# A nanobody against a HicA family toxin

The starting design was a nanobody (VHH) of 115 residues that lay across a helix, the neighbouring strands and the loops of a type II toxin-antitoxin system HicA family toxin from an unclassified Coleofasciculus. Nothing was measured at the bench; every structure and outcome here is a computational prediction.

Target sequence: MKVREVIKLIEEDGWYLARTRGSHRQFKHPTKSGLVTIAGKPSDDASTWHLKQHNDASSTQGTQGRRRRRVMRYAIVIEKLESNYSAYVPDLPGCVATGATLEEMEQQIKEAIAFHWDGLREEGLPIPEPTTLCEYVETC

Starting nanobody: QVQLVESGGALVQPGGSLRLSCAASGFTDSDRYMRWYRQAPGKEREWVAGMDSETGSTSYEDSVKGRFTISRDDARNTVYLQMNSLKPEDTAVYYCNVLSSDDYWGQGTQVTVSS

Residues are numbered sequentially along each chain, without an antibody numbering scheme.

On the target's helix, Arg4 formed salt bridges with the nanobody's Asp31 in CDR1 and Asp52 in CDR2. Further along, target Glu11 paired with binder Arg35 and accepted hydrogen bonds from Tyr33 and the framework residues Tyr37 and Trp47. In CDR3, Leu99 sat among target Arg4, Arg25 and Pro42, while Asp103 formed a salt bridge with Arg25, on one of the target's strands. Each design was built on, and compared with, the best one so far, called the parent sequence.

## CDR3 beside the target's strands

The first design, Ser100Glu + Asp103Tyr, was predicted to diminish binding. Glu100 only grazed target Arg25 and Pro42, as the serine had. Tyr103 spread over target Leu17, Thr20 and Arg25 but gave up the salt bridge, and binder Tyr33 and Tyr37 lost hydrogen bonds to target Glu11 and the Leu17 backbone, respectively. The larger side chains may have nudged the rest of the interface out of register.

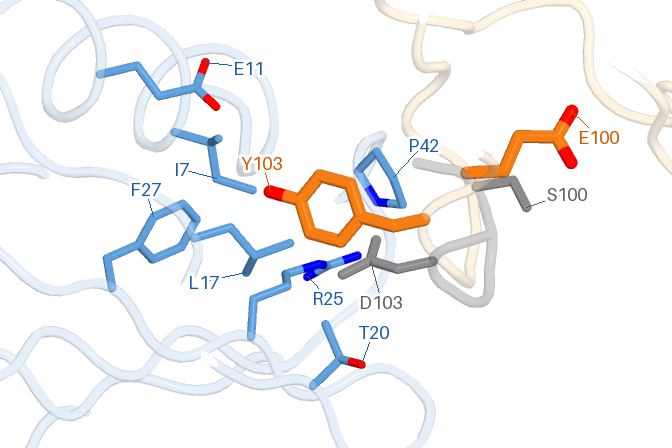
Ser100Glu + Asp103Tyr, with old side chains in gray, new ones in orange, and target residues including Leu17, Thr20, Arg25 and Pro42 in blue. Throughout, dashed lines are the polar contacts of just the one model drawn; the text follows the consensus of the predictions, so the two can differ.

## Around the target's Arg4 and Lys8

With Asp31Gln + Tyr33Trp, computed binding went down sharply. Asp31 had bridged to target Arg4 and hydrogen-bonded to both the side chain and backbone of Ser43, while Tyr33 had rested against target Arg4, Ile7 and Lys8. The variant could not be placed reliably, so its contacts were unknown. Either the lost charge or the wider ring against the helix could have been responsible.

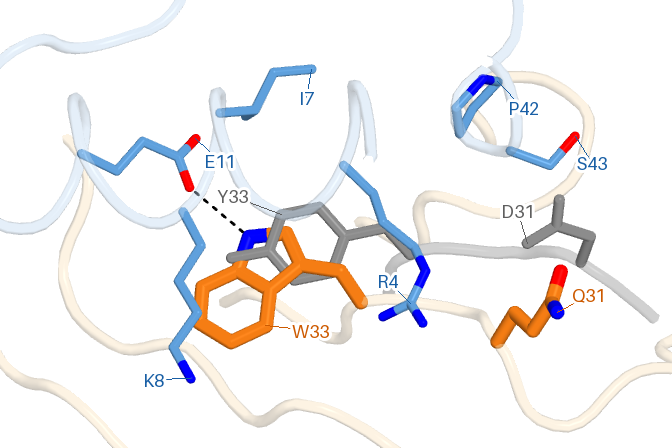
Asp31Gln + Tyr33Trp beside target Arg4, Ile7, Lys8, Glu11 and Ser43.

Asp52Gln + Leu99Tyr was expected to hurt badly. It removed the other acidic partner of target Arg4 and put a rigid, hydroxyl-tipped ring where leucine had nestled between that arginine, Arg25 and Pro42. No dependable arrangement of the complex emerged, and the two effects could not be separated.

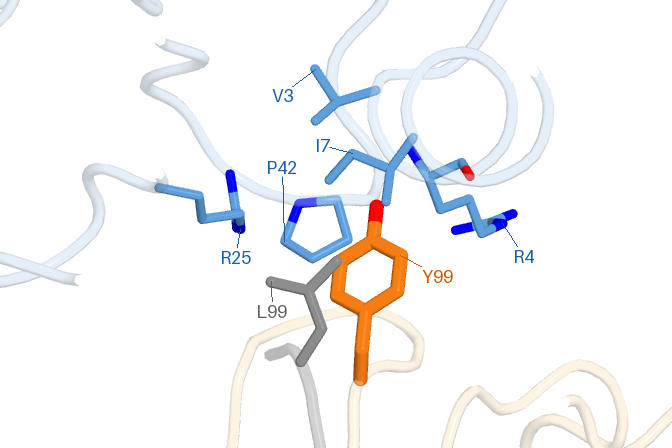
Leu99Tyr among target Val3, Arg4, Ile7, Arg25 and Pro42.

Next came Asp31Leu + Ser100Phe, which greatly diminished predicted binding and left the nanobody's position uncertain. Leucine is close to aspartate in size but can neither pair with target Arg4 nor hydrogen-bond to Ser43 through its side chain. Phenylalanine also added considerable bulk where binder Ser100 had hardly met the target.

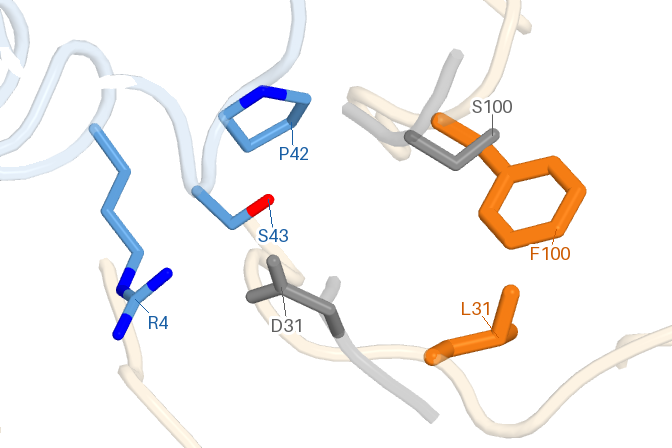
Asp31Leu + Ser100Phe laid onto the parent sequence's pose, with target Arg4, Pro42 and Ser43.

In CDR2, Asp52Ser + Ser59Asp sent computed binding far down, again without a trustworthy model of the complex. Serine at 52 had no charge to offer target Arg4. Binder Ser59 had lain against target Lys8 and Glu12, so an aspartate there might have been repelled by the glutamate despite the nearby lysine.

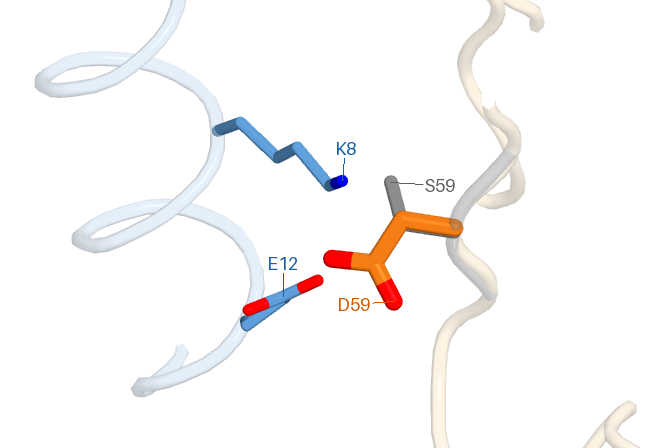
Ser59Asp laid onto the parent sequence's pose, next to target Lys8 and Glu12.

## The helix face and the CDR3 loop

Tyr33Ser + Asp102Leu left predicted binding about where it was. Ser33 only brushed target Arg4, giving up the tyrosine's contacts with Ile7 and Lys8 and its hydrogen bond to Glu11. Leu102 rested on target Gly22, as the aspartate had. The ring at 33 therefore seemed dispensable, unless the leucine made up for its loss. Neither edit was kept.

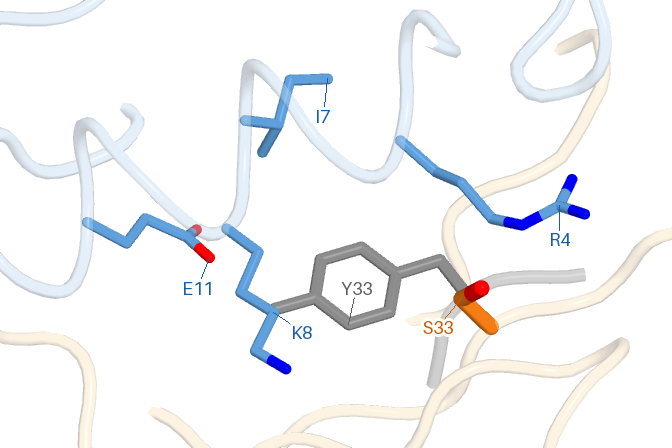
Tyr33Ser facing target Arg4, Ile7, Lys8 and Glu11.

For Tyr33Phe + Asp103Ser, computed binding also held steady. Phe33 kept the ring against the helix without the hydrogen bond to target Glu11, and Ser103 stayed on target Thr20 without the salt bridge to Arg25. Neither polar contact looked essential, which suggested that the missing salt bridge alone did not explain the result with Tyr103.

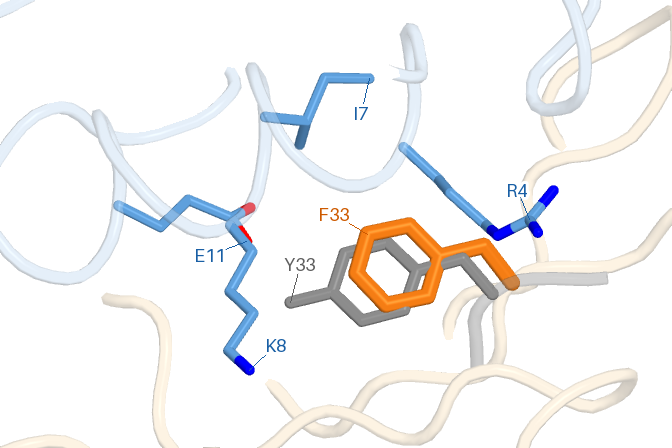
Tyr33Phe alongside target Arg4, Ile7, Lys8 and Glu11.

Leu99Trp + Asp102Tyr was predicted to diminish binding severely, and no reliable pose was found. Tryptophan may have been too large for the space between target Arg4, Arg25 and Pro42, although a tyrosine at 102, beside target Gly22, could also have contributed.

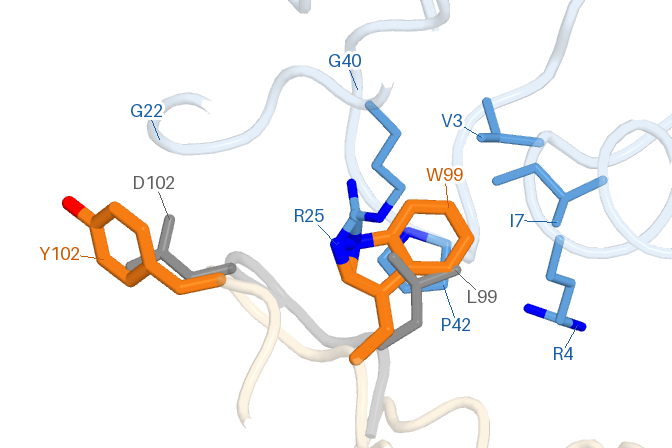
Leu99Trp + Asp102Tyr with target Arg4, Ile7, Gly22, Arg25 and Pro42.

Ser59Gln + Ser100Tyr brought a large drop in computed binding. Both edits enlarged a serine, one against target Lys8 and Glu12 and the other at the edge of Arg25 and Pro42. Crowding was plausible, but the complex was too uncertain for contacts to explain the result.

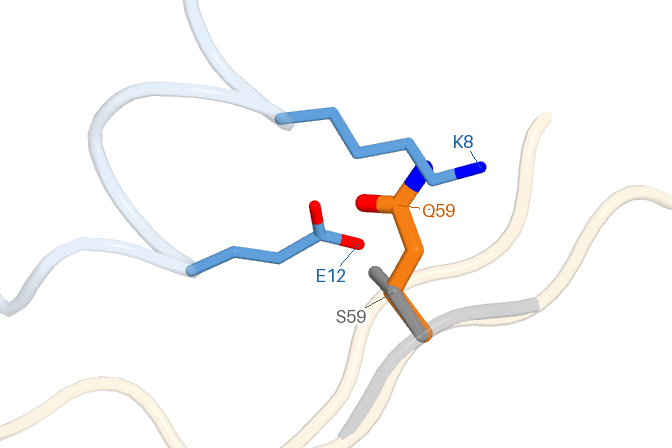
Ser59Gln laid onto the parent sequence's pose, beside target Lys8 and Glu12.

## The acidic residues facing Arg4 and Arg25

The design with Asp31Thr + Tyr33Trp was expected to hurt binding greatly and had no well-defined placement. Threonine can form hydrogen bonds, but it cannot replace a carboxylate opposite target Arg4. Since tryptophan again occupied binder position 33, lost charge and added bulk remained equally possible causes.

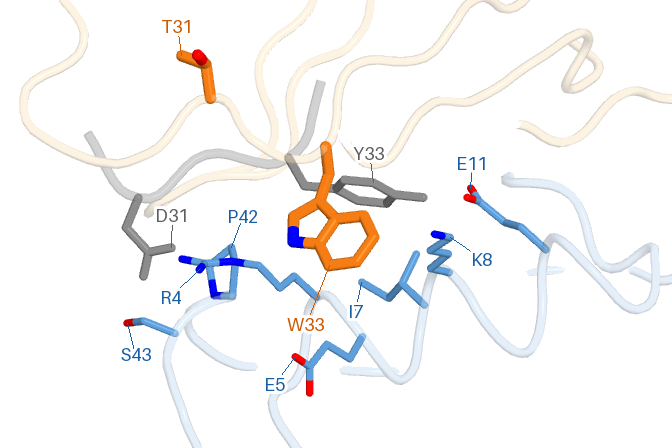
Asp31Thr + Tyr33Trp near target Arg4, Ile7, Lys8, Glu11 and Ser43.

Computed binding fell steeply with Asp31Ser + Asp103Lys. The edits took away acidic partners of both target Arg4 and Arg25, and lysine would have brought a like charge toward the latter. The new contacts could not be read with confidence. Every replacement of binder Asp31 had now fared very poorly, pointing to an important residue, though it was never edited alone.

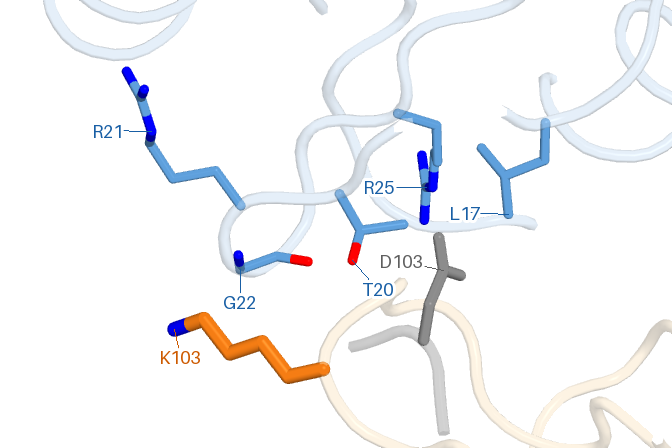
Asp103Lys laid onto the parent sequence's pose, with target Leu17, Thr20, Arg21, Gly22 and Arg25.

Asp52Glu + Ser101Gly made little difference to predicted binding. The longer Glu52 left target Arg4 and lay against Lys8, close to the like charge of Glu5. Gly101 formed a backbone hydrogen bond to target Arg25, which the serine had only skimmed. Gains and losses may have cancelled, or a negative charge near 52 may have mattered more than that particular salt bridge. The starting design remained the parent sequence.

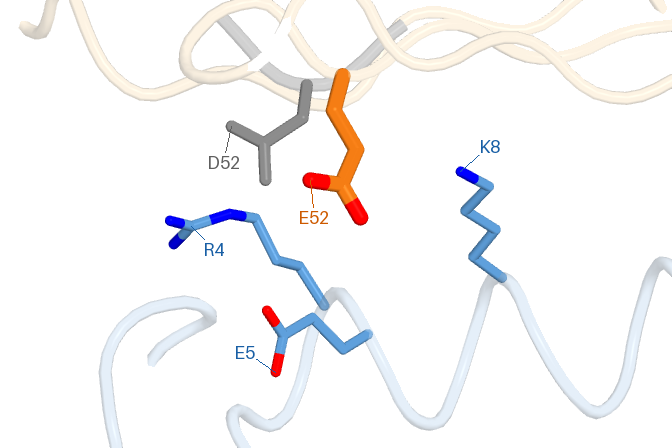
Asp52Glu with target Arg4, Glu5 and Lys8.

## The space between Ile7, Arg25 and Pro42

With Leu99Phe + Asp102Ser, computed binding was essentially unchanged. Phe99 kept the leucine's contacts and also reached target Ile7, while Ser102 nearly lost touch with Gly22 and binder Tyr33 lost its hydrogen bond to target Glu11. A ring could evidently fit at 99, so any difficulty with tyrosine or tryptophan more likely came from their extra size or polar groups.

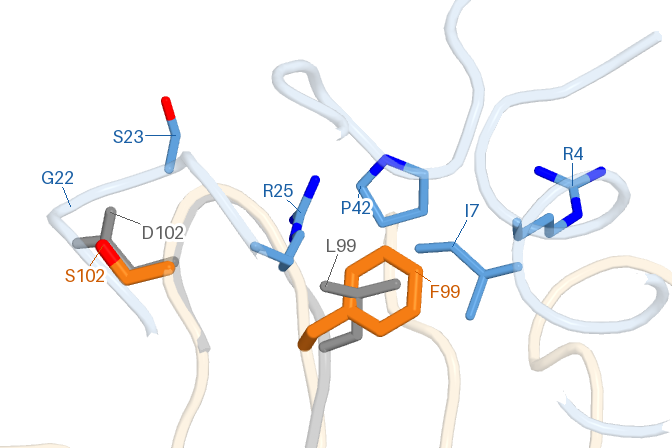
Leu99Phe + Asp102Ser among target Arg4, Ile7, Gly22, Ser23, Arg25 and Pro42.

Leu99Met + Ser100Met was predicted to boost binding and became the parent sequence. Met99 reached target Ile7 while holding on to Arg4, Arg25 and Pro42. The backbones of binder Met100 and Ser101 both hydrogen-bonded to target Arg25, and Asp31 gained contact with target Pro42. Methionine is flexible and unbranched, and may have filled the space while letting the loop settle against the arginine. Neither edit was tried alone, so the credit belonged to the pair.

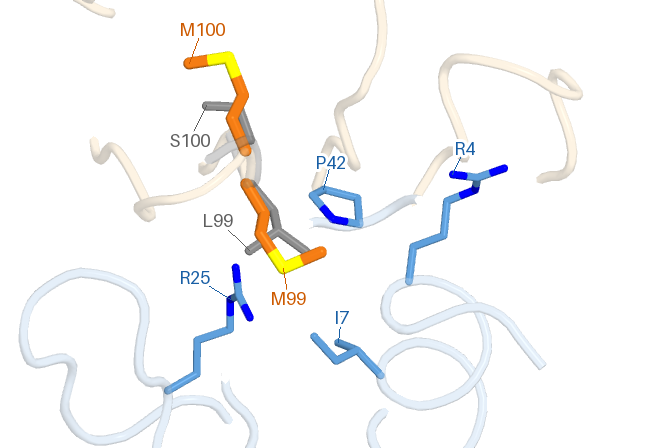
Leu99Met + Ser100Met with target Arg4, Ile7, Arg25 and Pro42.

## CDR1 and the target's Glu11

On this new parent sequence, Arg35Leu + Met100Lys was expected to hurt. Leu35 lost the salt bridge to target Glu11 and found no stable contact in its place. The nanobody adopted a different pose, in which Lys100 paired with that glutamate and lay along target Arg4, Ile7 and Lys8. Moving the positive charge from CDR1 to CDR3 may have drawn the binder into a less favorable arrangement.

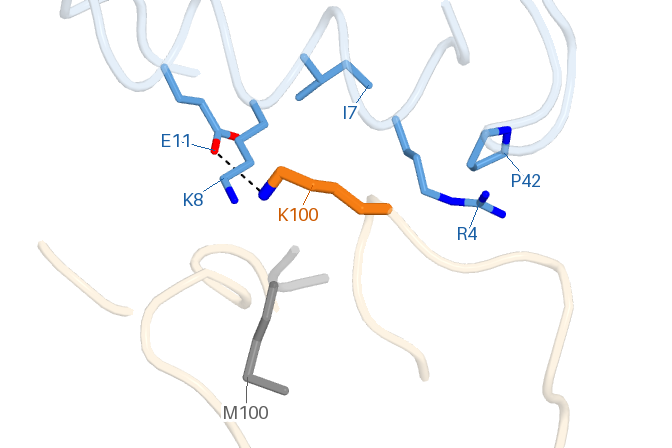
Met100Lys with the parent sequence laid onto the new pose, near target Arg4, Ile7, Lys8 and Glu11.

Tyr33Ile + Asp102Trp lowered computed binding. Of the tyrosine's partners on the helix, Ile33 retained only target Arg4. Trp102 leaned on target Gly22 but lacked the hydrogen bond to the Ser23 backbone that Asp102 made in this parent sequence. Binder Met99 also lost contact with target Arg4, and Ser101 its hydrogen bond to target Arg25. Since serine had been tolerated at 33, the missing ring seemed an incomplete explanation; isoleucine's branching or tryptophan's bulk may have disturbed the neighbours.

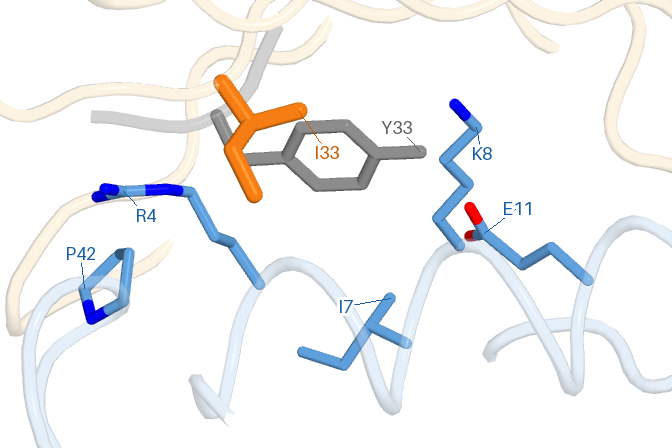
Tyr33Ile opposite target Arg4, Ile7, Lys8, Glu11 and Pro42.

## The target's surface from Leu17 to Arg25

For Asp102Leu + Asp103Glu, computed binding went up, and both edits were kept. Leu102 traded the hydrogen bond to the target's Ser23 backbone for close contact with Gly22 and Ser23. Glu103 preserved the salt bridge to target Arg25 and the contact with Thr20, and its longer side chain also reached Leu17. The broader coverage apparently outweighed the loss of binder Ser101's backbone hydrogen bond to Arg25. Leu102 had earlier appeared in a neutral design, but with another partner and parent sequence, so its own share remained unclear.

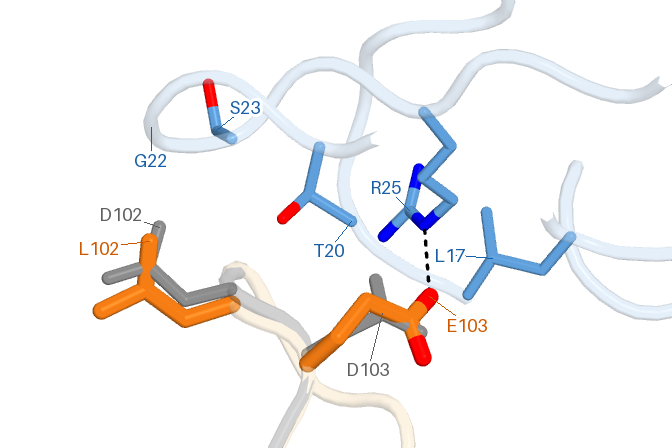
Asp102Leu + Asp103Glu beside target Leu17, Thr20, Gly22, Ser23 and Arg25.

## The interface as a whole

The best design carried Leu99Met + Ser100Met + Asp102Leu + Asp103Glu, all in CDR3. Its predicted binding was far better than that of the starting design, and its interface was modelled with moderate confidence.

Final nanobody: QVQLVESGGALVQPGGSLRLSCAASGFTDSDRYMRWYRQAPGKEREWVAGMDSETGSTSYEDSVKGRFTISRDDARNTVYLQMNSLKPEDTAVYYCNVMMSLEYWGQGTQVTVSS

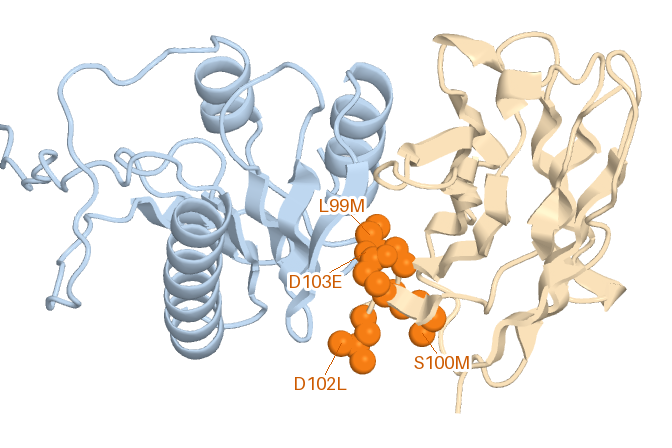
The whole final complex, with the target in pale blue, the nanobody in pale orange and the side chains that differ from the start as orange spheres.

The predictions favored a binder that met the charges on the target's helix: Asp31 opposite target Arg4 and Ser43, an acidic residue at 52, and Arg35 opposite target Glu11, supported by framework Tyr37 and Trp47. Binder position 33 accepted tyrosine, phenylalanine or serine, while 59 was best left as serine.

In CDR3, they favored methionines at 99 and 100, with the side chain of 99 among target Arg4, Ile7, Arg25 and Pro42 and the backbone of 100 bonded to Arg25. Leucine at 102 covered the target's Gly22 and Ser23, and glutamate at 103 combined a salt bridge to Arg25 with contact at Leu17.

The predictions argued against replacing binder Asp31 or Arg35, neutralizing 52, or introducing tryptophan or isoleucine at 33, tyrosine or tryptophan at 99 or 102, aromatic or charged residues at 100, and lysine or tyrosine at 103. All edits came in pairs, so these preferences for single positions remained inferences.